# Designing a minibinder for an archaeal peroxiredoxin

The target is a thioredoxin-dependent peroxiredoxin from Archaea, possibly one domain of the full protein. Its site combines strands, helices and loops, with greasy side chains bordered by polar ones.

Target sequence: MGELVDGSVFKNGWTIIFFYPKASSPGCTIQACEFRDLSEDLSNVGAQIFGVSSDKKHHQLRFKEERGLDFSLLSDSKNELQKALGMKKSLGLLPGRVTFIVDSNGIIKDVFNSQLRFKQHAKRALNKLKQQ

The starting binder, 78 residues with three helices: SEAMRRAAGFYAKYTVYAMMGVLSEEEIEEIAEEFEKRAEKVKGNKELYEVYMEGLKVYLKTVEEEEKEKKEEEKENQ

Predicted starting complex, target first:
């Protein structure tokens, strides 16, 4: 009852939520693989990683398995979470590439929005958390 | 602002929980009540109030969609 609300699953720290436009695309693959390559370092600073896109669950699972990702990929099939967090499509482009860092109290401490700096999403998250 | 980051962060965290499909019925209700409680505390700030209430709407919709998918999986496995 109180375990989830008191944060027993997420109590130990940081939640990294990274949004990507399309599972298995080259840019998303580079981004997700950098999170994978840094996942031990991120875990050592108390971070849990979630990837989110509008892809269906089976595509997310296939992407995760094919690239050996050790974190969950979640399906926001109608972009509702993305829209509520203030992410915008601009000029008809694919959904944005944004990473949120959320602390143990549920407070957003960083927002990084970059369409082309695929590896910087994970690197920035690690740098920010090391400075805590 | 700190208040806005708290509202959006709370929403993002618990909507991610809902997407994982691991919430019990009691947890679903407790989180929904917490959304409402936080919204009431900031009722005088329309922007913050709307973040919590829109977050609740999306959260409940996410929970409903996950329950629907679980039922479809059970039907396919019969």
């Amino acid at each position: 009852m109180g375990e989830l609300v008191d944060g027993s699953v997420f109590k130990n720290g940081w939640t990294i939520i990274f949004f990507y436009p399309k599972a298995s695309s080259p840019g998303c693959t580079i981004q997700a693989c950098e999170f994978r390559d840094l996942s031990e370092d991120l875990s050592n600073v108390g971070a849990q990683i979630f990837g989110v896109s509008s892809d269906k669950k089976h595509h997310q699972l296939r992407f995760k398995e094919e690239r050996g990702l050790d974190f969950s990929l979640l399906s926001d099939s109608k972009n509702e979470l993305q829209k509520a967090l203030g992410m915008k499509k601009s000029l008809g482009l694919l959904p944005g590439r944004v990473t949120f860092i959320v602390d143990s109290n549920g407070i957003i401490k960083d927002v990084f929005n970059s369409q082309l700096r695929f590896k910087q999403h994970a690197k920035r998250a690690l740098n920010k958390l090391k400075q805590q | 602002s700190e208040a806005m980051r708290r509202a959006a962060g709370f929403y993002a965290k618990y909507t991610v929980y809902a997407m994982m499909g691991v919430l019990s019925e009691e947890e679903i209700e407790e989180i929904a009540e917490e959304f409402e409680k936080r919204a009431e505390k900031v009722k005088g700030n329309k922007e913050l109030y709307e973040v919590y209430m829109e977050g609740l709407k999306v959260y409940l919709k996410t929970v409903e969609e996950e329950e629907k998918e679980k039922k479809e999986e059970e039907k396919e496995n019969q």

Every structure and outcome here comes from prediction, with nothing measured in a lab. All mutations are in the binder, and each is made on the current lead, the best design so far.

## Design 1

Q: Would you keep the Thr15→Val/Met20→Ala variant or drop it?

A: Keep it; predicted binding improves greatly, making this the current lead. In helix 1, Val15 meets target Leu81 as threonine did, but without a hydroxyl to bury. Ala20 retains target Phe50 and gives up Leu74. The binder shifts, and its Tyr17 gains a hydrogen bond to target Thr15. A greasier, less crowded fit may explain the gain, though neither mutation is tested alone.

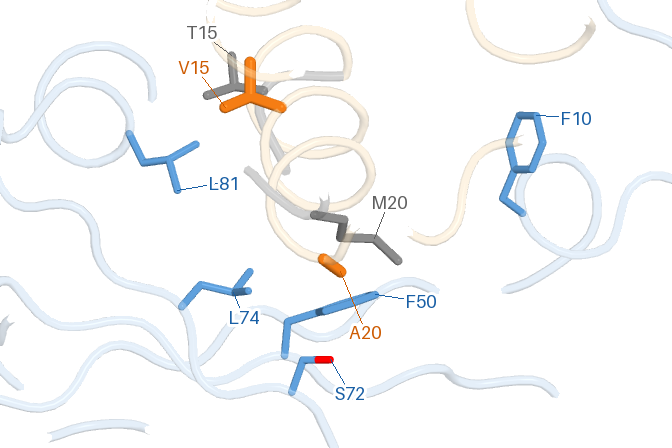
Thr15→Val/Met20→Ala near target Phe50, Leu74 and Leu81, with old side chains gray, new ones orange and target residues blue. These views use one predicted model apiece and draw its polar contacts as dashes; the discussion ignores those that don't recur across predictions.

## Design 2

Q: Does the Gly9→Asp/Tyr14→Met variant lose affinity?

A: Yes, predicted affinity falls sharply, and no reliable pose emerges. In the lead's helix 1, Gly9 grazes target Val102, Gly106 and Ile108, while Tyr14 rests on target Phe10. Forcing a charge into close quarters or losing the aromatic ring could each be responsible.

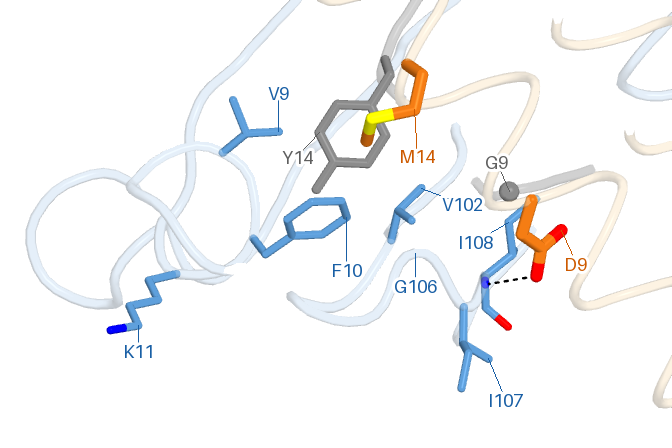
Gly9→Asp/Tyr14→Met with target Phe10, Val102, Gly106 and Ile108.

## Design 3

Q: Does Val16→Met leave binding unchanged?

A: No, predicted binding drops steeply. Both side chains reach from helix 1 to target Ile17, Phe50, Leu74 and Leu81, but binder Ala20 now loses target Phe50. The longer methionine probably overfills this hydrophobic patch and unsettles its neighbors.

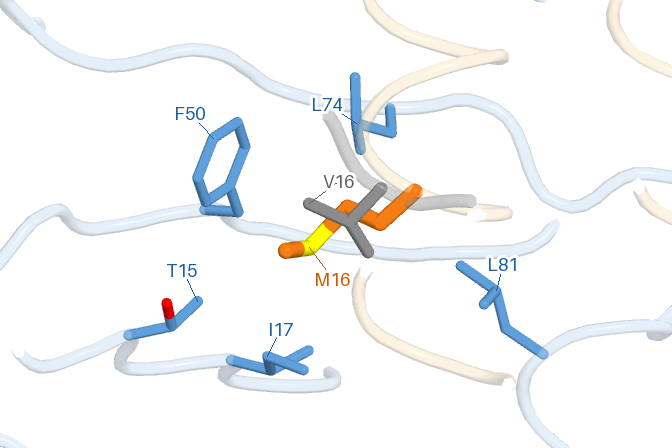
Val16→Met among target Ile17, Phe50, Leu74 and Leu81.

## Design 4

Q: Is the Ile31→Phe variant a tighter or looser binder than the current lead?

A: Looser, by prediction. This helix 2 position touches target Phe10 either way, so the ring finds no new partner. Binder Tyr17 loses its hydrogen bond to target Thr15, hinting that the extra bulk disturbs the nearby fit.

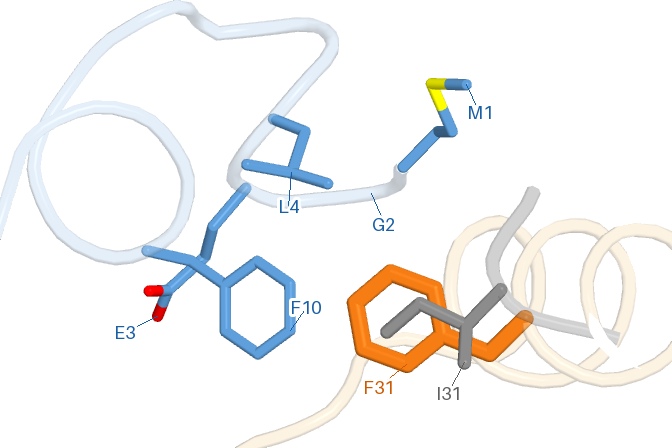
Ile31→Phe with target Leu4 and Phe10.

## Design 5

Q: Is Ala12→Lys/Lys37→Leu worth keeping?

A: No, modelled binding suffers badly. Lys12 in helix 1 extends beyond alanine's partner, target Leu85, to Phe100, while position 37 in helix 2 lets go of target Gly2. The binder moves, and its Lys13 loses a hydrogen bond to the backbone of target Ser104. A long, charged side chain on a greasy surface is a plausible, unconfirmed cause.

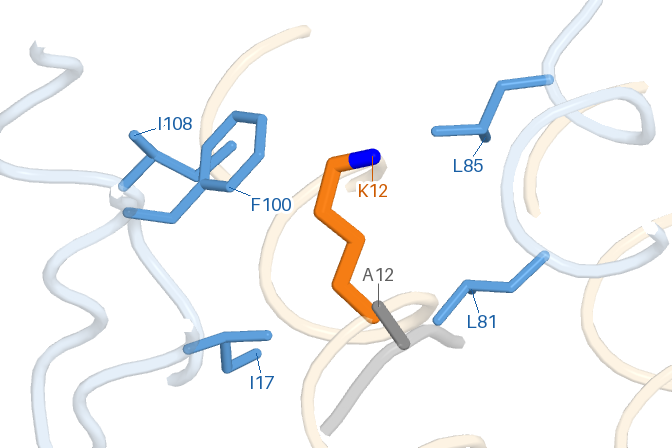
Ala12→Lys near target Leu85 and Phe100.

## Design 6

Q: Does Glu69→Lys cost affinity?

A: Yes, predicted affinity is lost. Glu69 in helix 3 forms a salt bridge with target Lys57. Lysine puts positive charge beside positive charge, so repulsion is the likely reason.

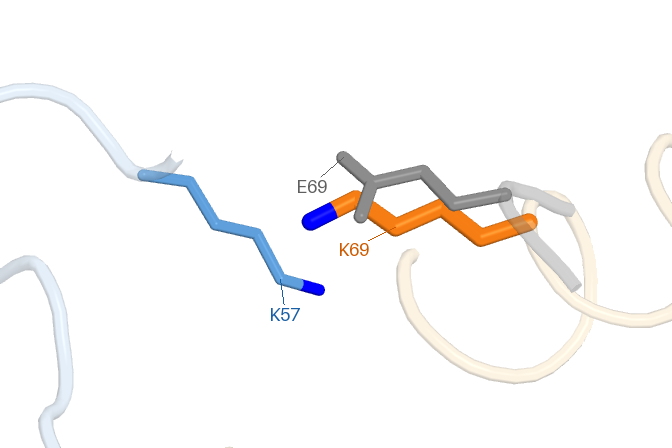
Glu69→Lys beside target Lys57.

## Design 7

Q: Does binding stay the same with Glu47→Asp/Glu69→Gln?

A: Yes, computed binding is about the same, and the current lead stays. Position 47, also in helix 3, has no lasting target contact in either form. Neutral Gln69 only brushes target Lys57, suggesting that avoiding repulsion matters more than keeping this salt bridge.

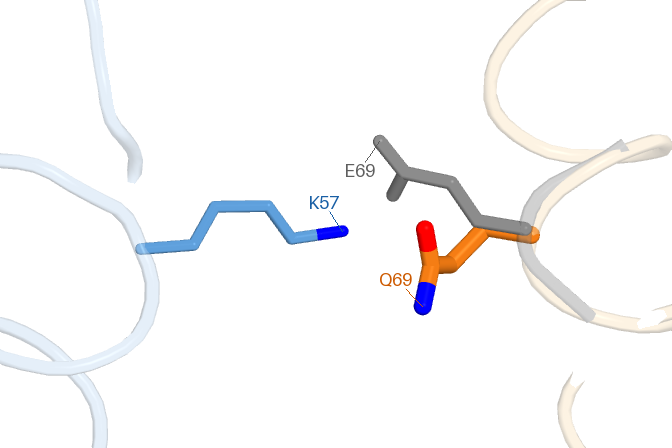
Glu69→Gln beside target Lys57.

## Design 8

Q: Does Tyr17→Gln make binding tighter or looser?

A: Neither; predicted affinity roughly matches the current lead, which stays. Tyrosine in helix 1 hydrogen-bonds to target Thr15 and Gln48 and lies against Phe50, whereas glutamine merely skims target Val9, Gln48 and Phe50. Those hydrogen bonds appear dispensable, so losing the one to Thr15 probably does not explain other designs' setbacks.

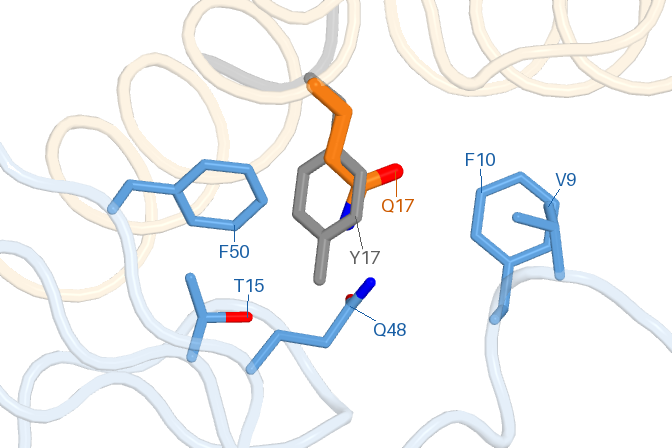
Tyr17→Gln with target Thr15, Gln48 and Phe50.

## Design 9

Q: Would you keep or drop Ala20→Thr/Glu30→Asp?

A: Drop it; predicted binding is much weaker. Thr20 touches target Leu74 as well as Phe50, as the original methionine did, while position 30 in helix 2 has no steady partner before or after. Position 20 may prefer a small nonpolar residue, but aspartate, a poorer helix former, could share the blame.

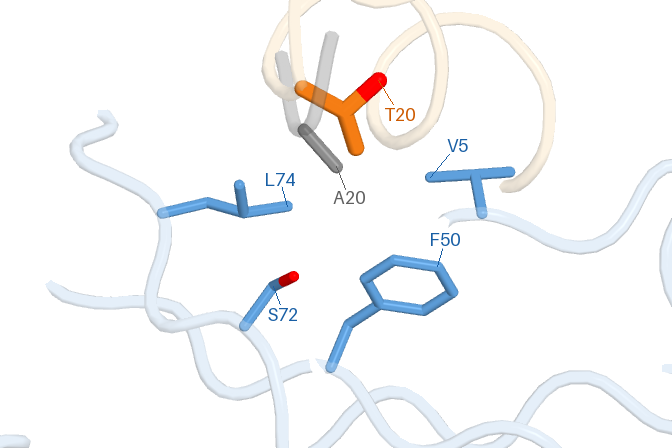
Ala20→Thr near target Phe50 and Leu74.

## Design 10

Q: Does the Arg6→Ser/Ile31→Val variant give up affinity?

A: No, it gains predicted affinity and becomes the current lead. In helix 1, Arg6 lies against target Ile107, while serine only grazes Gly106 and Ile107. Val31 adds target Val9 to its Phe10 contact, and binder Lys13 and Tyr17 gain hydrogen bonds to target Asn12. Smaller side chains may let the binder settle better, though the credit cannot be divided.

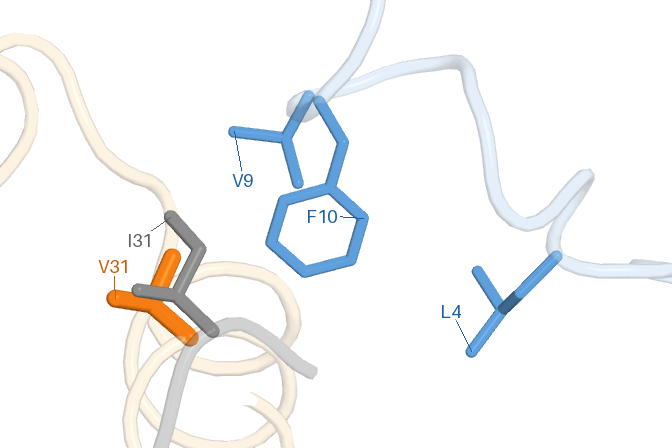
Ile31→Val with target Val9 and Phe10.

## Design 11

Q: Is binding unchanged by Ala8→Pro?

A: No, predicted binding goes up, and this becomes the current lead. Both residues sit in helix 1, in light contact with target Ala84, Leu85 and Ile108. Elsewhere, binder Glu2 gains a hydrogen bond to target Asn105, and Ser6 settles on target Gly106. Proline often bends helices and may reposition the start of this one.

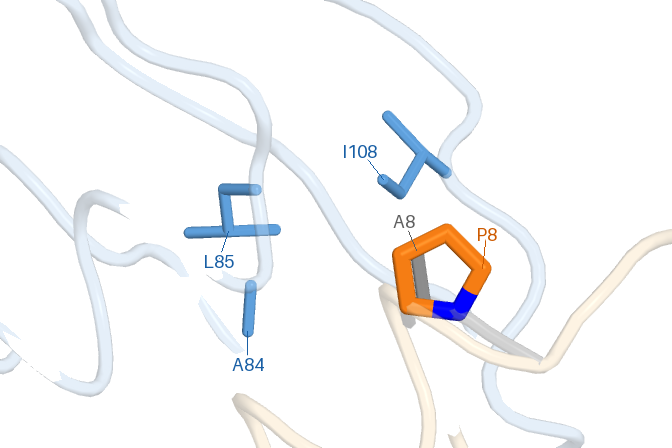
Ala8→Pro near target Ala84, Leu85 and Ile108.

## Design 12

Q: Does Val16→Tyr/Glu69→Trp bind more tightly or more loosely than the current lead?

A: Far more loosely, the prediction says, with no dependable pose. The mutations replace valine's packing on the target's Phe50 patch and the salt bridge to target Lys57. Since methionine at 16 fares badly and Gln69 is tolerated, oversized Tyr16 is the likelier cause.

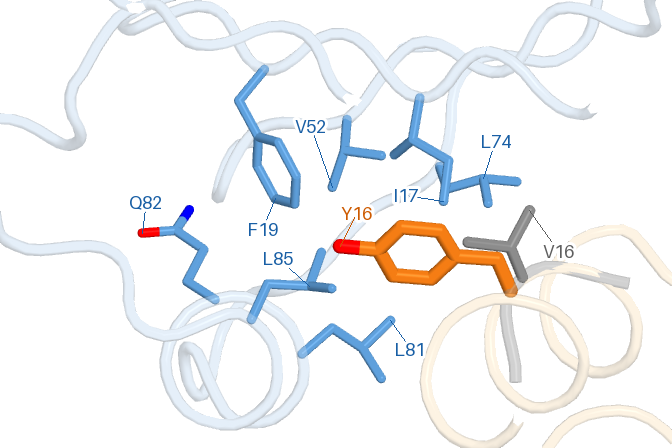
Val16→Tyr with target Ile17, Leu74 and Leu81.

## Design 13

Q: Should Lys13→Ala/Glu30→Lys be kept?

A: No, predicted binding suffers heavily. Lys13 in helix 1 leans on target Thr15 and hydrogen-bonds to the Ser104 backbone; alanine trades both for target Phe10. Position 30, now positive, moves from target Phe10 to Leu4, and binder Glu2 loses target Asn105. Either mutation could be responsible.

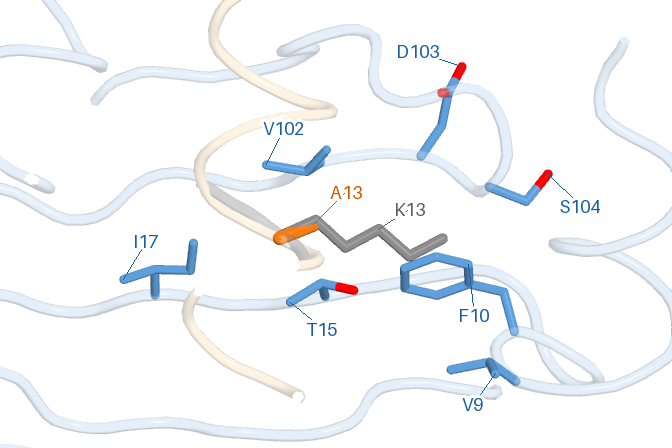
Lys13→Ala with target Phe10, Thr15 and Ser104.

## Design 14

Q: Is affinity lost with Lys13→Trp/Val15→Ile?

A: Yes, predicted affinity drops greatly. Trp13 spreads across target Phe10, Thr15, Val102 and Ser104 through Gly106, but lacks lysine's hydrogen bond. Ile15 keeps target Leu81, while binder Glu2 and Ser6 lose target Asn105 and Gly106, respectively. The added bulk may displace the start of helix 1.

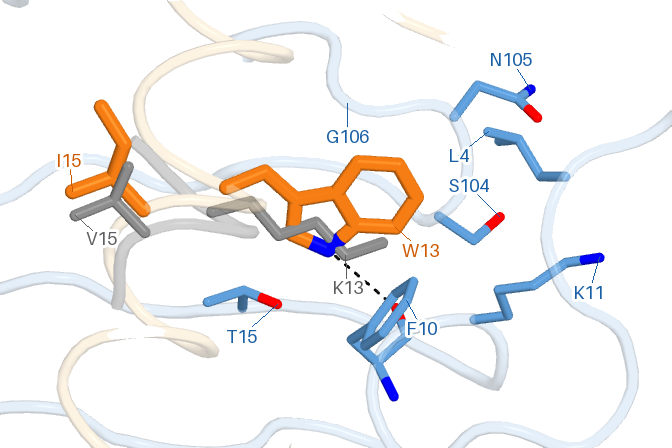
Lys13→Trp/Val15→Ile with target Phe10, Thr15 and Ser104 through Gly106.

## Design 15

Q: Does Phe10→Lys leave binding as it is?

A: No, modelled binding falls a long way, and the pose becomes uncertain. Binder Phe10 in helix 1 rests against the target's own Phe10 and makes a backbone hydrogen bond with target Gly106. Lysine has the same backbone, so the missing ring or added charge probably causes the loss.

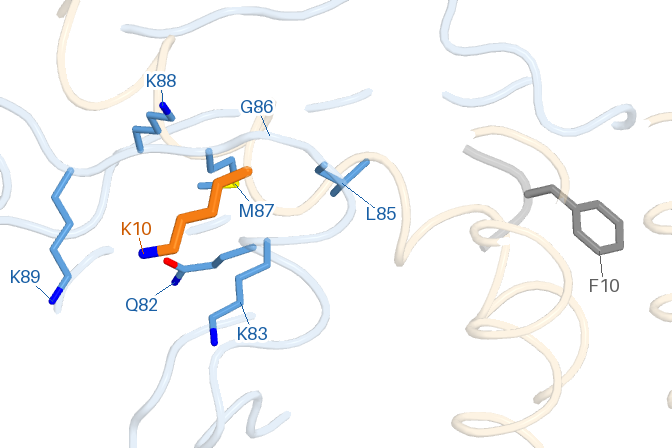
Phe10→Lys laid onto the earlier design's pose, with target Leu85, Lys88 and Lys89.

## Design 16

Q: Is Tyr14→Phe/Tyr17→Phe tighter or looser than the current lead?

A: It is predicted to be much looser. Removing the hydroxyls costs hydrogen bonds to the target's Val9 backbone and Thr15, respectively. The binder repositions, with Phe14 reaching target Ile17, Phe50 and Leu81, and Phe17 moving to target Ser75, Asp76 and Glu80. Because position 17 tolerates glutamine, Tyr14's hydroxyl may matter more, though it is not tested alone.

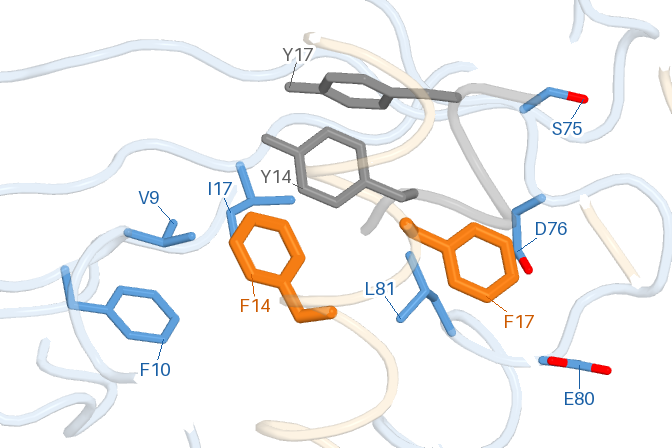
Tyr14→Phe/Tyr17→Phe, with the old binder laid onto the new pose, near target Val9, Phe10, Asp76 and Glu80.

## Design 17

Q: Would you keep Ser6→Glu or drop it?

A: Either way; predicted binding hardly shifts, so the current lead stays. Glu6 retains target Ile107 but not Gly106. Binder Glu2 loses its hydrogen bond to target Asn105, while Arg5 gains a backbone one with target Ile108, perhaps an even trade.

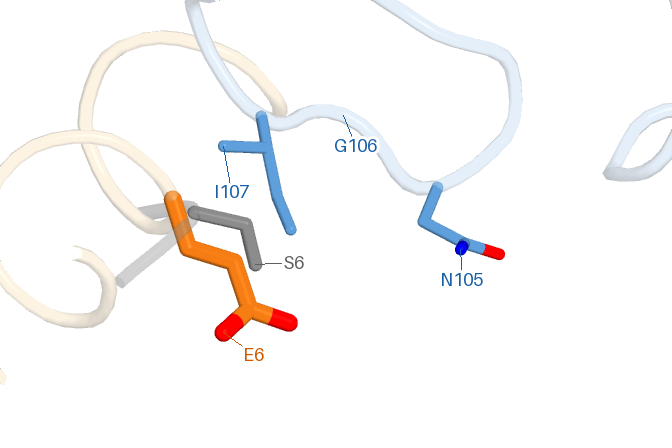
Ser6→Glu with target Asn105, Gly106 and Ile107.

## What this target wants

The best is design 11, carrying Arg6→Ser/Ala8→Pro/Thr15→Val/Met20→Ala/Ile31→Val and predicted to bind far better than the starting binder.

Final sequence: SEAMRSAPGFYAKYVVYAMAGVLSEEEIEEVAEEFEKRAEKVKGNKELYEVYMEGLKVYLKTVEEEEKEKKEEEKENQ

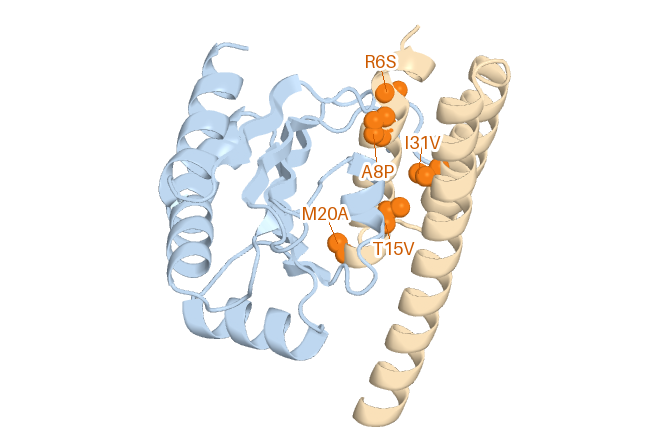
The final complex, with the target pale blue, the binder pale orange and side chains that differ from the start as orange spheres.

The predictions favor an interface carried by helix 1, with compact nonpolar residues (Val15, Val16 and Ala20) on the target's Ile17, Phe50, Leu74 and Leu81. Around target Val9 and Phe10, they favor binder Phe10 and a modest side chain such as Val31. Pro8 helps, and positions 6 and 17 allow some variation.

Paired mutations suggest, less firmly, keeping Gly9 and Ala12 small and preserving the hydrogen bonds from Lys13 and Tyr14 to the target's backbone. The predictions disfavor bulk at binder positions 16 and 31, lysine at 10, and positive charge at 69, facing target Lys57.